This post follows an antibody Fv, a paired heavy and light chain, as its heavy chain is edited against a cation diffusion facilitator family transporter from Rhodospirillales. Proteins of this family move metal ions across membranes.

Target sequence: MRSLGVLMDRELPDSERKRVREVVLSHPEARGLHDLRTRSTGTGEHIEFHLELDPDLTLARAHDITDDIEQHLRAAFPTAEFTIHQEPAGLEDERLDHRLRR
Starting design, heavy then light chain: VH: QVQLVQSGGGLVQPGGSLRVSCAASGFSLSYLAMDWVRQAPGKGFEWVGRSVGFTSASTTEYAASVRGRFTISRHTSEDLLYLELNTVKTEDTAVYFCARLLFPESDERRSYAYIEIWGQGTMVTVSS VL: DIQMTQSPSSVSASVGDRVIITCRASQGISSVLAWYQQKPGRAPRLLIYDASKLESGVPSRFSGRGSGTEFTLTINSLQPEDFATYYCQQSYSTTFTFGGGTKVEIK

A model of the two together, with the target as the first chain:
């Protein structure tokens, strides 16, 4: 027997995806957000994204920022589950790209 | 209906103070960055400052022209944003707008904000 | 601060005309530029973001292009409701700065 969640496993509407971006990126330490994946299920939502943070942050500081953002997301999407992948911001990518040049 | 409804403002003497209010309708400002922008009569726009609601970050930022004289604050449970103008100068004469930001998807790794929703504006006149 | 220079400061045009407004940044801002429309006594309305992306509900006669330091807003067939002042704005820096505006007047 097929679960109701399988029939409803779709991306959230653009308005809700926009709302996710607004909550996350309102944090001044949130440098960027990419690979946003959203799914509506029978009982709630699954929201996954990559959060770009200053590469010079301590692990503890990066964790505090991410927890603060997740707390706000839970208030905005109370039935959702979140997976947040921390990543170094574009300055780190530029340095790596420079180092990898032939 | 999502909108920003402003109140307050009016006439104030140089060196005086007043407050402009901004009410969020149709959304909560609790977790969102909110801006103030002003437009002097017959002129373009100048960014005034930003307020954020996160505990892990600085709560406000100001343009150099107003830093130390203006204060942005929130009444979180009422979805109100305030701009307090203190020690005002004639150069502060402007229409003041509160603003909600848009963070659109982009090919850039860095995300950038644009102003999506403006309040209706509140005139502040600084005159003797 | 990044200075934004708009030209022309005003233009008189007839309904149906093509109007082009130019914005120049004092340094490279990639494509991080918005265009706003403001009618007298009203709040601005976002038209274009990321230099070329049309905001929802904005007529397709509006288009934007450019990157780096030079940007344009085009109104391809001017309508009576397009009588307004237009502003560019960069968001590349945390301090937003705006062009001086272009007033579009209908002959």
């Amino acid at each position: 027997m097929r679960s109701l969640g399988v029939l409803m496993d779709r991306e959230l509407p653009d308005s809700e995806r926009k709302r996710v971006r607004e909550v996350v990126l309102s944090h001044p330490e949130a440098r960027g957000l990419h690979d946003l994946r959203t799914r509506s299920t029978g009982t709630g939502e699954h929201i996954e994204f990559h959060l770009e943070l200053d590469p010079d942050l301590t692990l503890a500081r990066a964790h505090d920022i991410t927890d603060d953002i997740e707390q706000h997301l839970r208030a905005a999407f109370p039935t959702a589950e979140f997976t947040i992948h921390q990543e170094p911001a574009g300055l780190e990518d530029e340095r790596l790209d420079h180092r990898l040049r032939r | 209906q999502v909108q920003l409804v402003q109140s307050g403002g009016g006439l104030v003497q140089p060196g005086g103070s007043l407050r402009v209010s901004c009410a969020a309708s149709g959304f909560s400002l609790s977790y969102l960055a909110m801006d103030w922008v002003r437009q002097a009569p017959g002129k373009g726009f100048e960014w005034v400052g930003r307020s954020v609601g996160f505990t892990s970050a600085s709560t406000t930022e100001y343009a150099a022209s107003v830093r130390g004289r203006f204060t942005i604050s929130r009444h979180t449970s009422e979805d109100l944003l305030y701009l307090e103008l203190n020690t005002v100068k004639t150069e502060d004469t402007a229409v003041y707008f509160c603003a909600r930001l848009l963070f659109p998807e982009s090919d850039e790794r860095r995300s950038y904000a644009y102003i999506e929703i403006w309040g209706q504006g509140t005139m502040v006149t600084v005159s003797s | 601060d990044i200075q934004m220079t708009q030209s022309p400061s005003s233009v008189s045009a007839s309904v149906g005309d093509r109007v082009i407004i130019t914005c120049r940044a004092s340094q490279g801002i990639s494509s991080v530029l918005a265009w706003y429309q403001q009618k007298p006594g009203r709040a601005p309305r976002l038209l274009i973001y990321d230099a070329s992306k049309l905001e929802s509900g904005v007529p397709s006669r509006f288009s934007g292009r450019g990157s780096g330091t030079e940007f344009t807003l085009t109104i391809n067939s001017l309508q009576p409701e397009d009588f307004a002042t237009y502003y560019c704005q960069q968001s590349y820096s945390t301090t937003f700065t705006f062009g001086g505006g272009t007033k579009v007047e209908i002959k």

Residue numbers simply count along each chain as shown, so they will not match standard antibody numbering schemes.

Every structure here is a model, and every effect on binding is a computed estimate, not a laboratory measurement.

In the starting model, the heavy chain makes all the main contacts. CDR-H1 and CDR-H2 sit against the target's helices, around V23, S26, D68 and H72, and the nearby loop at H27 and P28. The long CDR-H3 reaches from R17, R21 and E22 to the strand residues R31 and E52 and the acidic loop at D93. Each variant below is compared with the working design, the best-ranked version at that point.

Q: In CDR-H1, heavy-chain L32 lies against target helix residues E22 and V23. What does the edit L32→V do?

A: Predicted binding is reduced, so the working design keeps L32. The valine still touches E22 but loses V23, and heavy-chain R109 loses its salt bridge with target D93. A likely reason is that the shorter side chain covers less of the greasy V23.

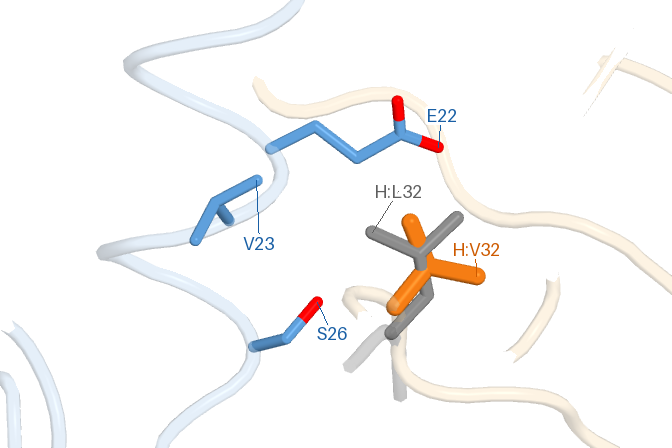
Heavy-chain L32→V near target E22, V23 and S26, with the old side chain in gray, the new one in orange and target residues in blue. Only one of the repeated predictions is pictured each time, with dashes for its possible hydrogen bonds; the text counts only contacts that most of the models share.

Q: In CDR-H3, heavy-chain S111 touches target L25 and pairs backbone to backbone with strand residue R31. What does S111→G do?

A: The variant ranks lower and is not carried forward. The backbone pairing with R31 survives, but the L25 contact goes, the whole pose shifts, and R109 trades its D93 salt bridge for a backbone bond to L33. Glycine has no side chain to offer L25, which may contribute.

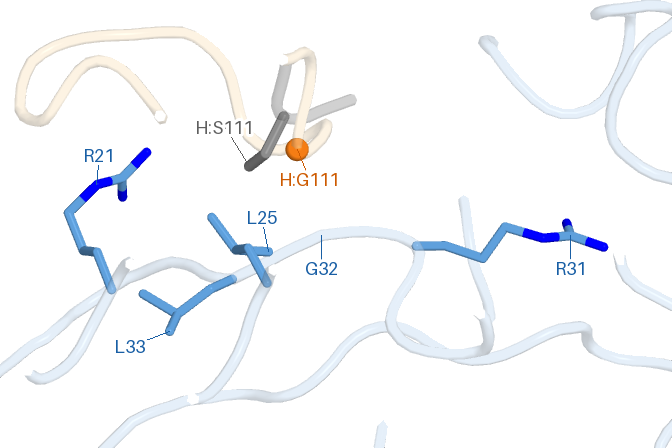
Heavy-chain S111→G near target R21, L25, R31, G32 and L33.

Q: Heavy-chain A33 in CDR-H1 sits on target S26, while G53 in CDR-H2 lies at the edge of H72. What do A33→M and G53→I do together?

A: The pair is expected to hurt binding, and the working design stays as it was. M33 keeps both the backbone hydrogen bond and the contact with S26, and I53 still only grazes H72. The one listed loss is the R109 salt bridge with D93. These contacts don't clearly explain the drop, nor say which edit matters more.

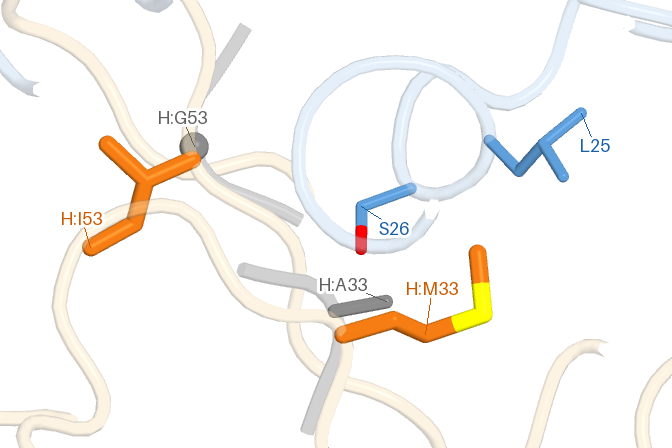
Heavy-chain A33→M and G53→I, with target L25 and S26 drawn.

Q: Heavy-chain Y31, also in CDR-H1, rests on target helix residues V23, H72 and A75. What does Y31→R do?

A: This variant is much less likely to bind, by the model, and Y31 stays. The model no longer places the binder reliably, so the new contacts can't be read. One plausible factor is that arginine brings a charge, and no aromatic ring, to a patch that includes the nonpolar V23 and A75.

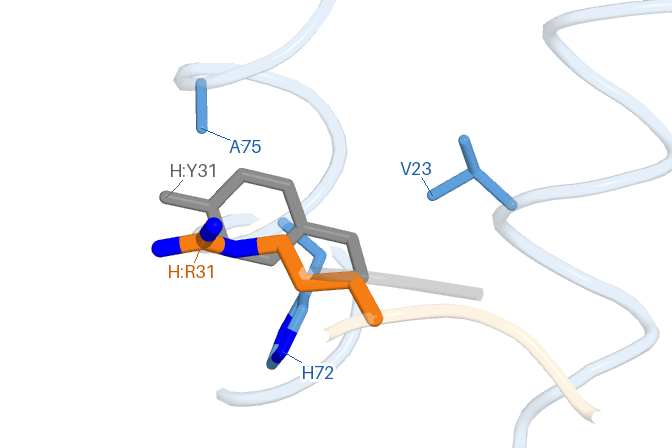
Heavy-chain Y31→R near target V23, H72 and A75.

Q: Heavy-chain E108, in CDR-H3, makes no lasting contact with the target, though the acidic loop is nearby. What does E108→R do?

A: Predicted binding is improved, and R108 joins the working design. The arginine itself only brushes target E94, but its neighbor D107 gains a salt bridge with R95 and a backbone pairing with L96. R109 loses its D93 salt bridge here too, so that loss alone doesn't sink a design. Swapping a negative charge for a positive one probably suits a loop containing E92, D93 and E94.

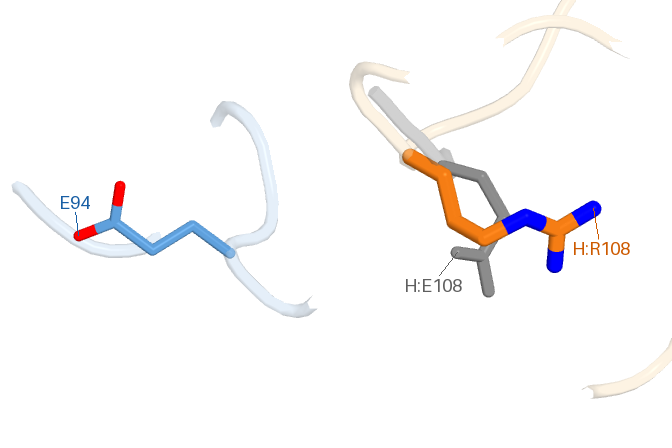
Heavy-chain E108→R near target E94.

Q: Heavy-chain S56, in CDR-H2, bonds to target D68 through both its side chain and its backbone. What does S56→R do?

A: Predicted binding is essentially unchanged, and the working design keeps S56. R56 only skims D68, and bonds elsewhere disappear: G53 to H72, and D107 to R95 and L96. The attraction between arginine's positive charge and D68 may make up for some of this.

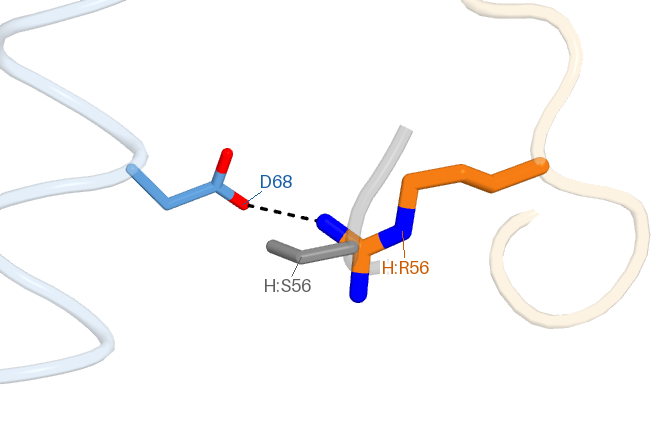
Heavy-chain S56→R near target D68, with the old binder laid onto the new pose.

Q: What if S56→A is combined with E105→N in CDR-H3, where heavy-chain E105 forms a salt bridge with target R17 and touches R21?

A: The modelled interaction gets far weaker, and neither edit is kept. A56 loses its hold on D68. N105 still contacts R21 and hydrogen-bonds to it, but the R17 salt bridge is gone. F54 also loses S26 and I69. Neutral asparagine can't replace a charge pair with R17, which may matter, though the two edits are not separated.

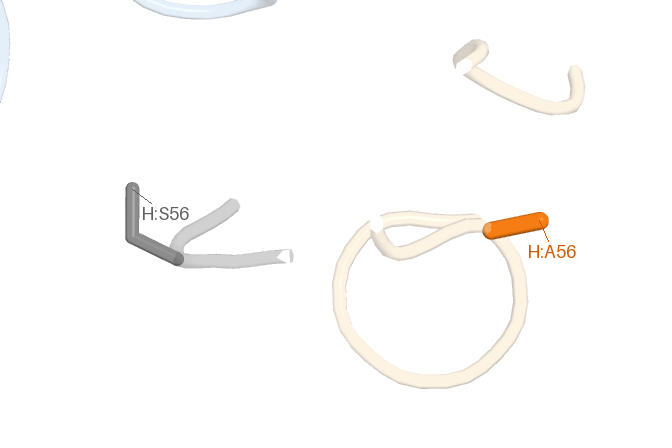
Heavy-chain S56→A, with the old binder laid onto the new pose and no target residue close enough to be drawn.

Q: Heavy-chain G53 bonds through its backbone to target H72, and L102 in CDR-H3 lies at the margin of K18. What do G53→P and L102→F do together?

A: The pair ranks higher, and both edits enter the working design. P53 keeps the backbone bond to H72, F102 now lies against K18 and E22, and Y31 picks up A76. The larger aromatic ring plausibly covers more of the helix, but the credit has to be shared between the edits.

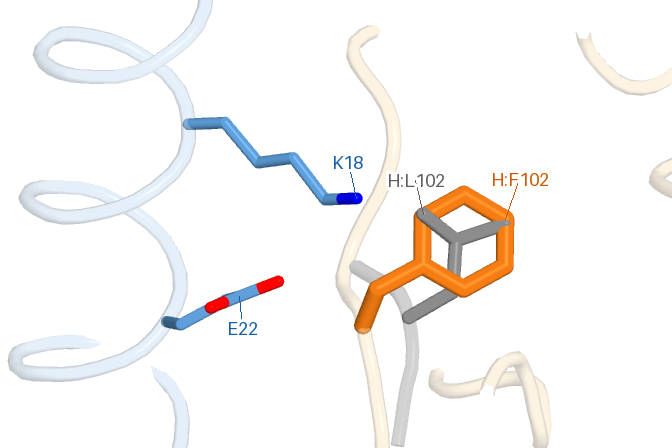
Heavy-chain L102→F near target K18 and E22.

Q: Heavy-chain F103, in CDR-H3, nestles against target E22, L25 and S26, with a backbone bond to R21. What does F103→Y do?

A: Its predicted ranking is about level, so F103 stays. Y103 keeps the R21 bond and the contacts with E22 and L25, losing only S26. Tyrosine is close to phenylalanine in shape and aromaticity, which fits the small effect.

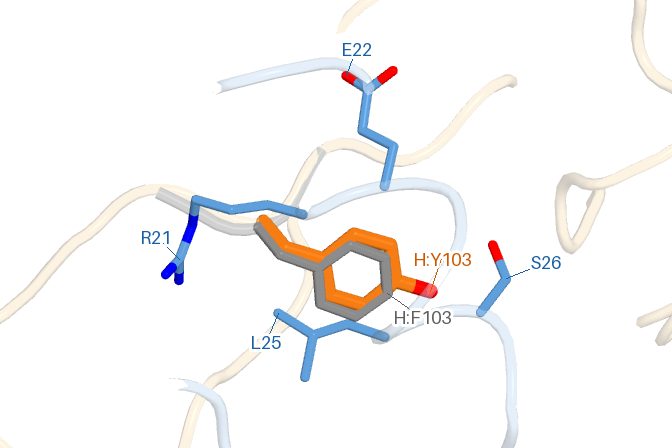
Heavy-chain F103→Y near target R21, E22, L25 and S26.

Q: Heavy-chain T55, in CDR-H2, bonds to target D68 through its backbone, while R109 forms salt bridges with E52, E87 and E94. What do T55→K and R109→V do together?

A: The model sees no real difference, and neither edit is carried forward. K55 keeps the backbone bond, touches D68 and adds a hydrogen bond to Q71. V109 loses all three salt bridges but still touches E52, reaches A89, and bonds through its backbone to H34 and D93. Lysine's gains beside acidic D68 may offset the lost charge pairs.

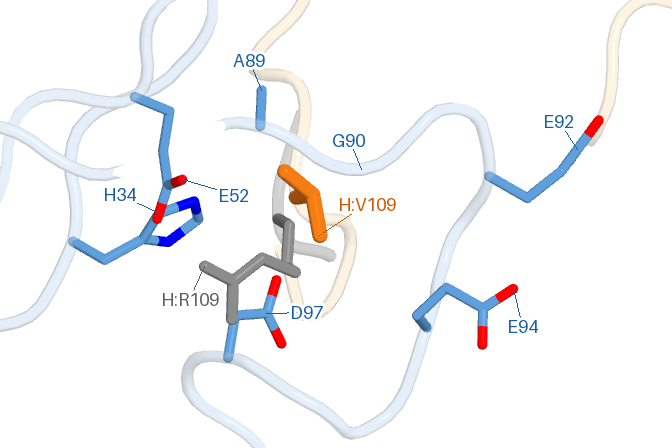
Heavy-chain R109→V, with target H34, E52, A89, G90, E92, E94 and D97 drawn.

Q: Heavy-chain Y31 now touches target V23, H72, A75 and A76. What does Y31→H do?

A: This variant is more likely to bind, by the model, and H31 is carried forward. Histidine gives up A75 but keeps V23, H72 and A76, and adds a hydrogen bond to H72. P53 also gains contact with H72, and R108 with D93. A smaller ring that is still aromatic, but more polar, seems to suit this mixed patch.

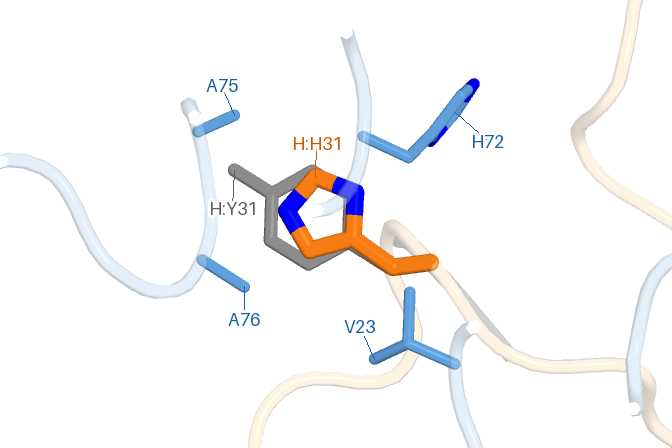
Heavy-chain Y31→H near target V23, H72, A75 and A76.

Q: Heavy-chain F54, in CDR-H2, covers target S26, H27, D68, I69 and H72. What does F54→Q do, combined with S111→M?

A: Predicted binding is reduced, and the working design is unchanged. Q54 keeps none of those contacts, leaving only a backbone bond to H72, and T55 loses its bond to D68. M111 keeps L25 and adds G32 and L33. Losing a large aromatic side chain is the likelier cause, though the pair doesn't prove it.

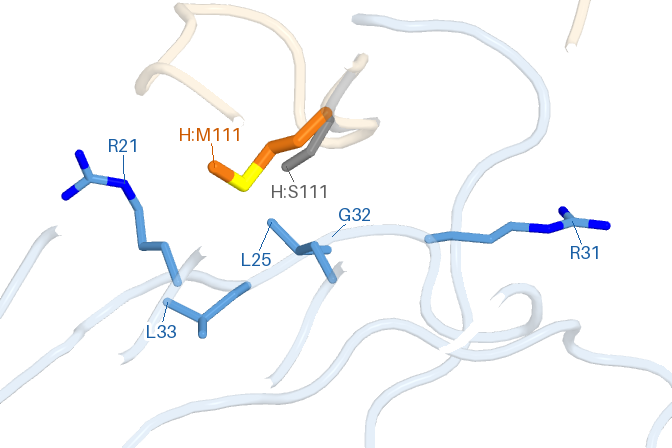
Heavy-chain S111→M near target R21, L25, R31, G32 and L33.

Q: S111→G can also be tried in the current working design. What does it do there?

A: It ranks about the same, and S111 stays. As before, the contact with L25 goes and the backbone pairing with R31 holds; R108 also loses D93. The same edit ranked lower in the starting design, so its effect depends on its surroundings. The contacts don't settle why.

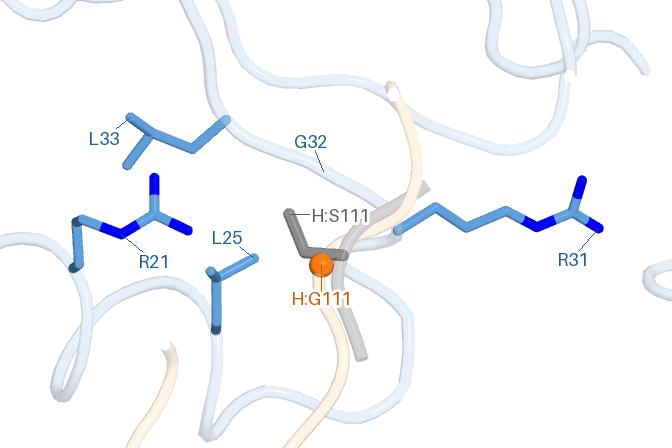
Heavy-chain S111→G in the later design, near target R21, L25, R31, G32 and L33.

Q: What do H31→Y and F54→R do together?

A: The pair is expected to hurt, and neither edit is kept. Y31 touches H72 and A75 but loses V23 and the hydrogen bond to H72. R54 keeps only a backbone bond to H72. The return to tyrosine undoes an edit that helped on its own, and a charged chain is probably a poor stand-in for the broad aromatic F54; their shares remain unclear.

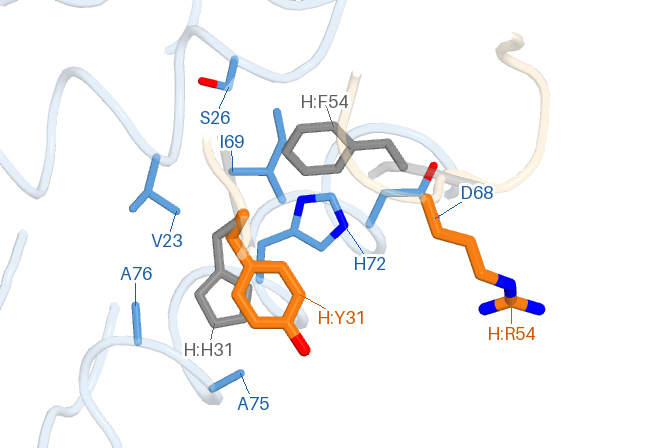
Heavy-chain H31→Y and F54→R near target V23, S26, D68, I69, H72, A75 and A76.

Q: Heavy-chain R109 now has salt bridges with target E52 and E94 and a side-chain hydrogen bond to the backbone of P88. What does R109→Q do?

A: Predicted binding holds steady, and R109 stays. Q109 loses both salt bridges, but it hydrogen-bonds to E52 and to the backbones of P88 and G90. D107 loses its pairing with L96, and R108 its contact with D93. Glutamine is uncharged but still polar, which may be enough here.

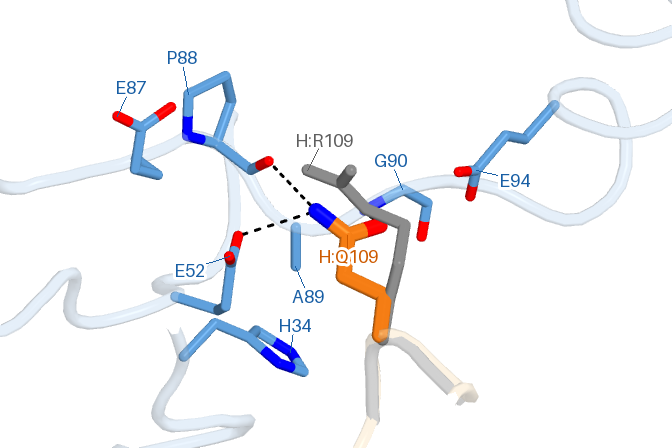
Heavy-chain R109→Q near target H34, E52, E87, P88, A89, G90 and E94.

The best-ranked design therefore carries four heavy-chain edits, Y31→H, G53→P, L102→F and E108→R, and is predicted to bind far better than the start. In its model, light-chain Y92 also touches and hydrogen-bonds to target E92.

Final design, heavy then light chain: VH: QVQLVQSGGGLVQPGGSLRVSCAASGFSLSHLAMDWVRQAPGKGFEWVGRSVPFTSASTTEYAASVRGRFTISRHTSEDLLYLELNTVKTEDTAVYFCARLFFPESDRRRSYAYIEIWGQGTMVTVSS VL: DIQMTQSPSSVSASVGDRVIITCRASQGISSVLAWYQQKPGRAPRLLIYDASKLESGVPSRFSGRGSGTEFTLTINSLQPEDFATYYCQQSYSTTFTFGGGTKVEIK

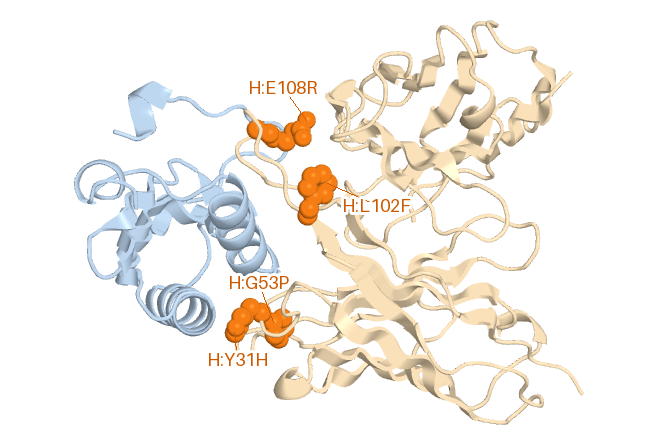
The whole final complex, with the target in pale blue, the binder in pale orange and the side chains that differ from the start as orange spheres.

What does this target want from a binder? The predictions favor an aromatic residue at heavy-chain 31, against V23 and H72, with histidine ahead of tyrosine and arginine far behind. They favor leucine over valine at 32, beside V23. At 54, phenylalanine looks valuable across S26 to H72: both polar or charged replacements rank lower, although each came with another edit. At 103, phenylalanine and tyrosine do equally well.

Near the acidic loop, arginine is preferred to glutamate at 108. Position 109 is more forgiving: glutamine is tolerated alone, and valine alongside T55→K, despite the lost salt bridges. Proline at 53 and phenylalanine at 102 are supported only as a pair. Serine at 56 can become arginine at little cost, but removing its polar side chain together with the negative charge at 105 is best avoided, even though the blame can't be divided. Serine at 111 is the safer choice over glycine, whose effect varies with the design around it.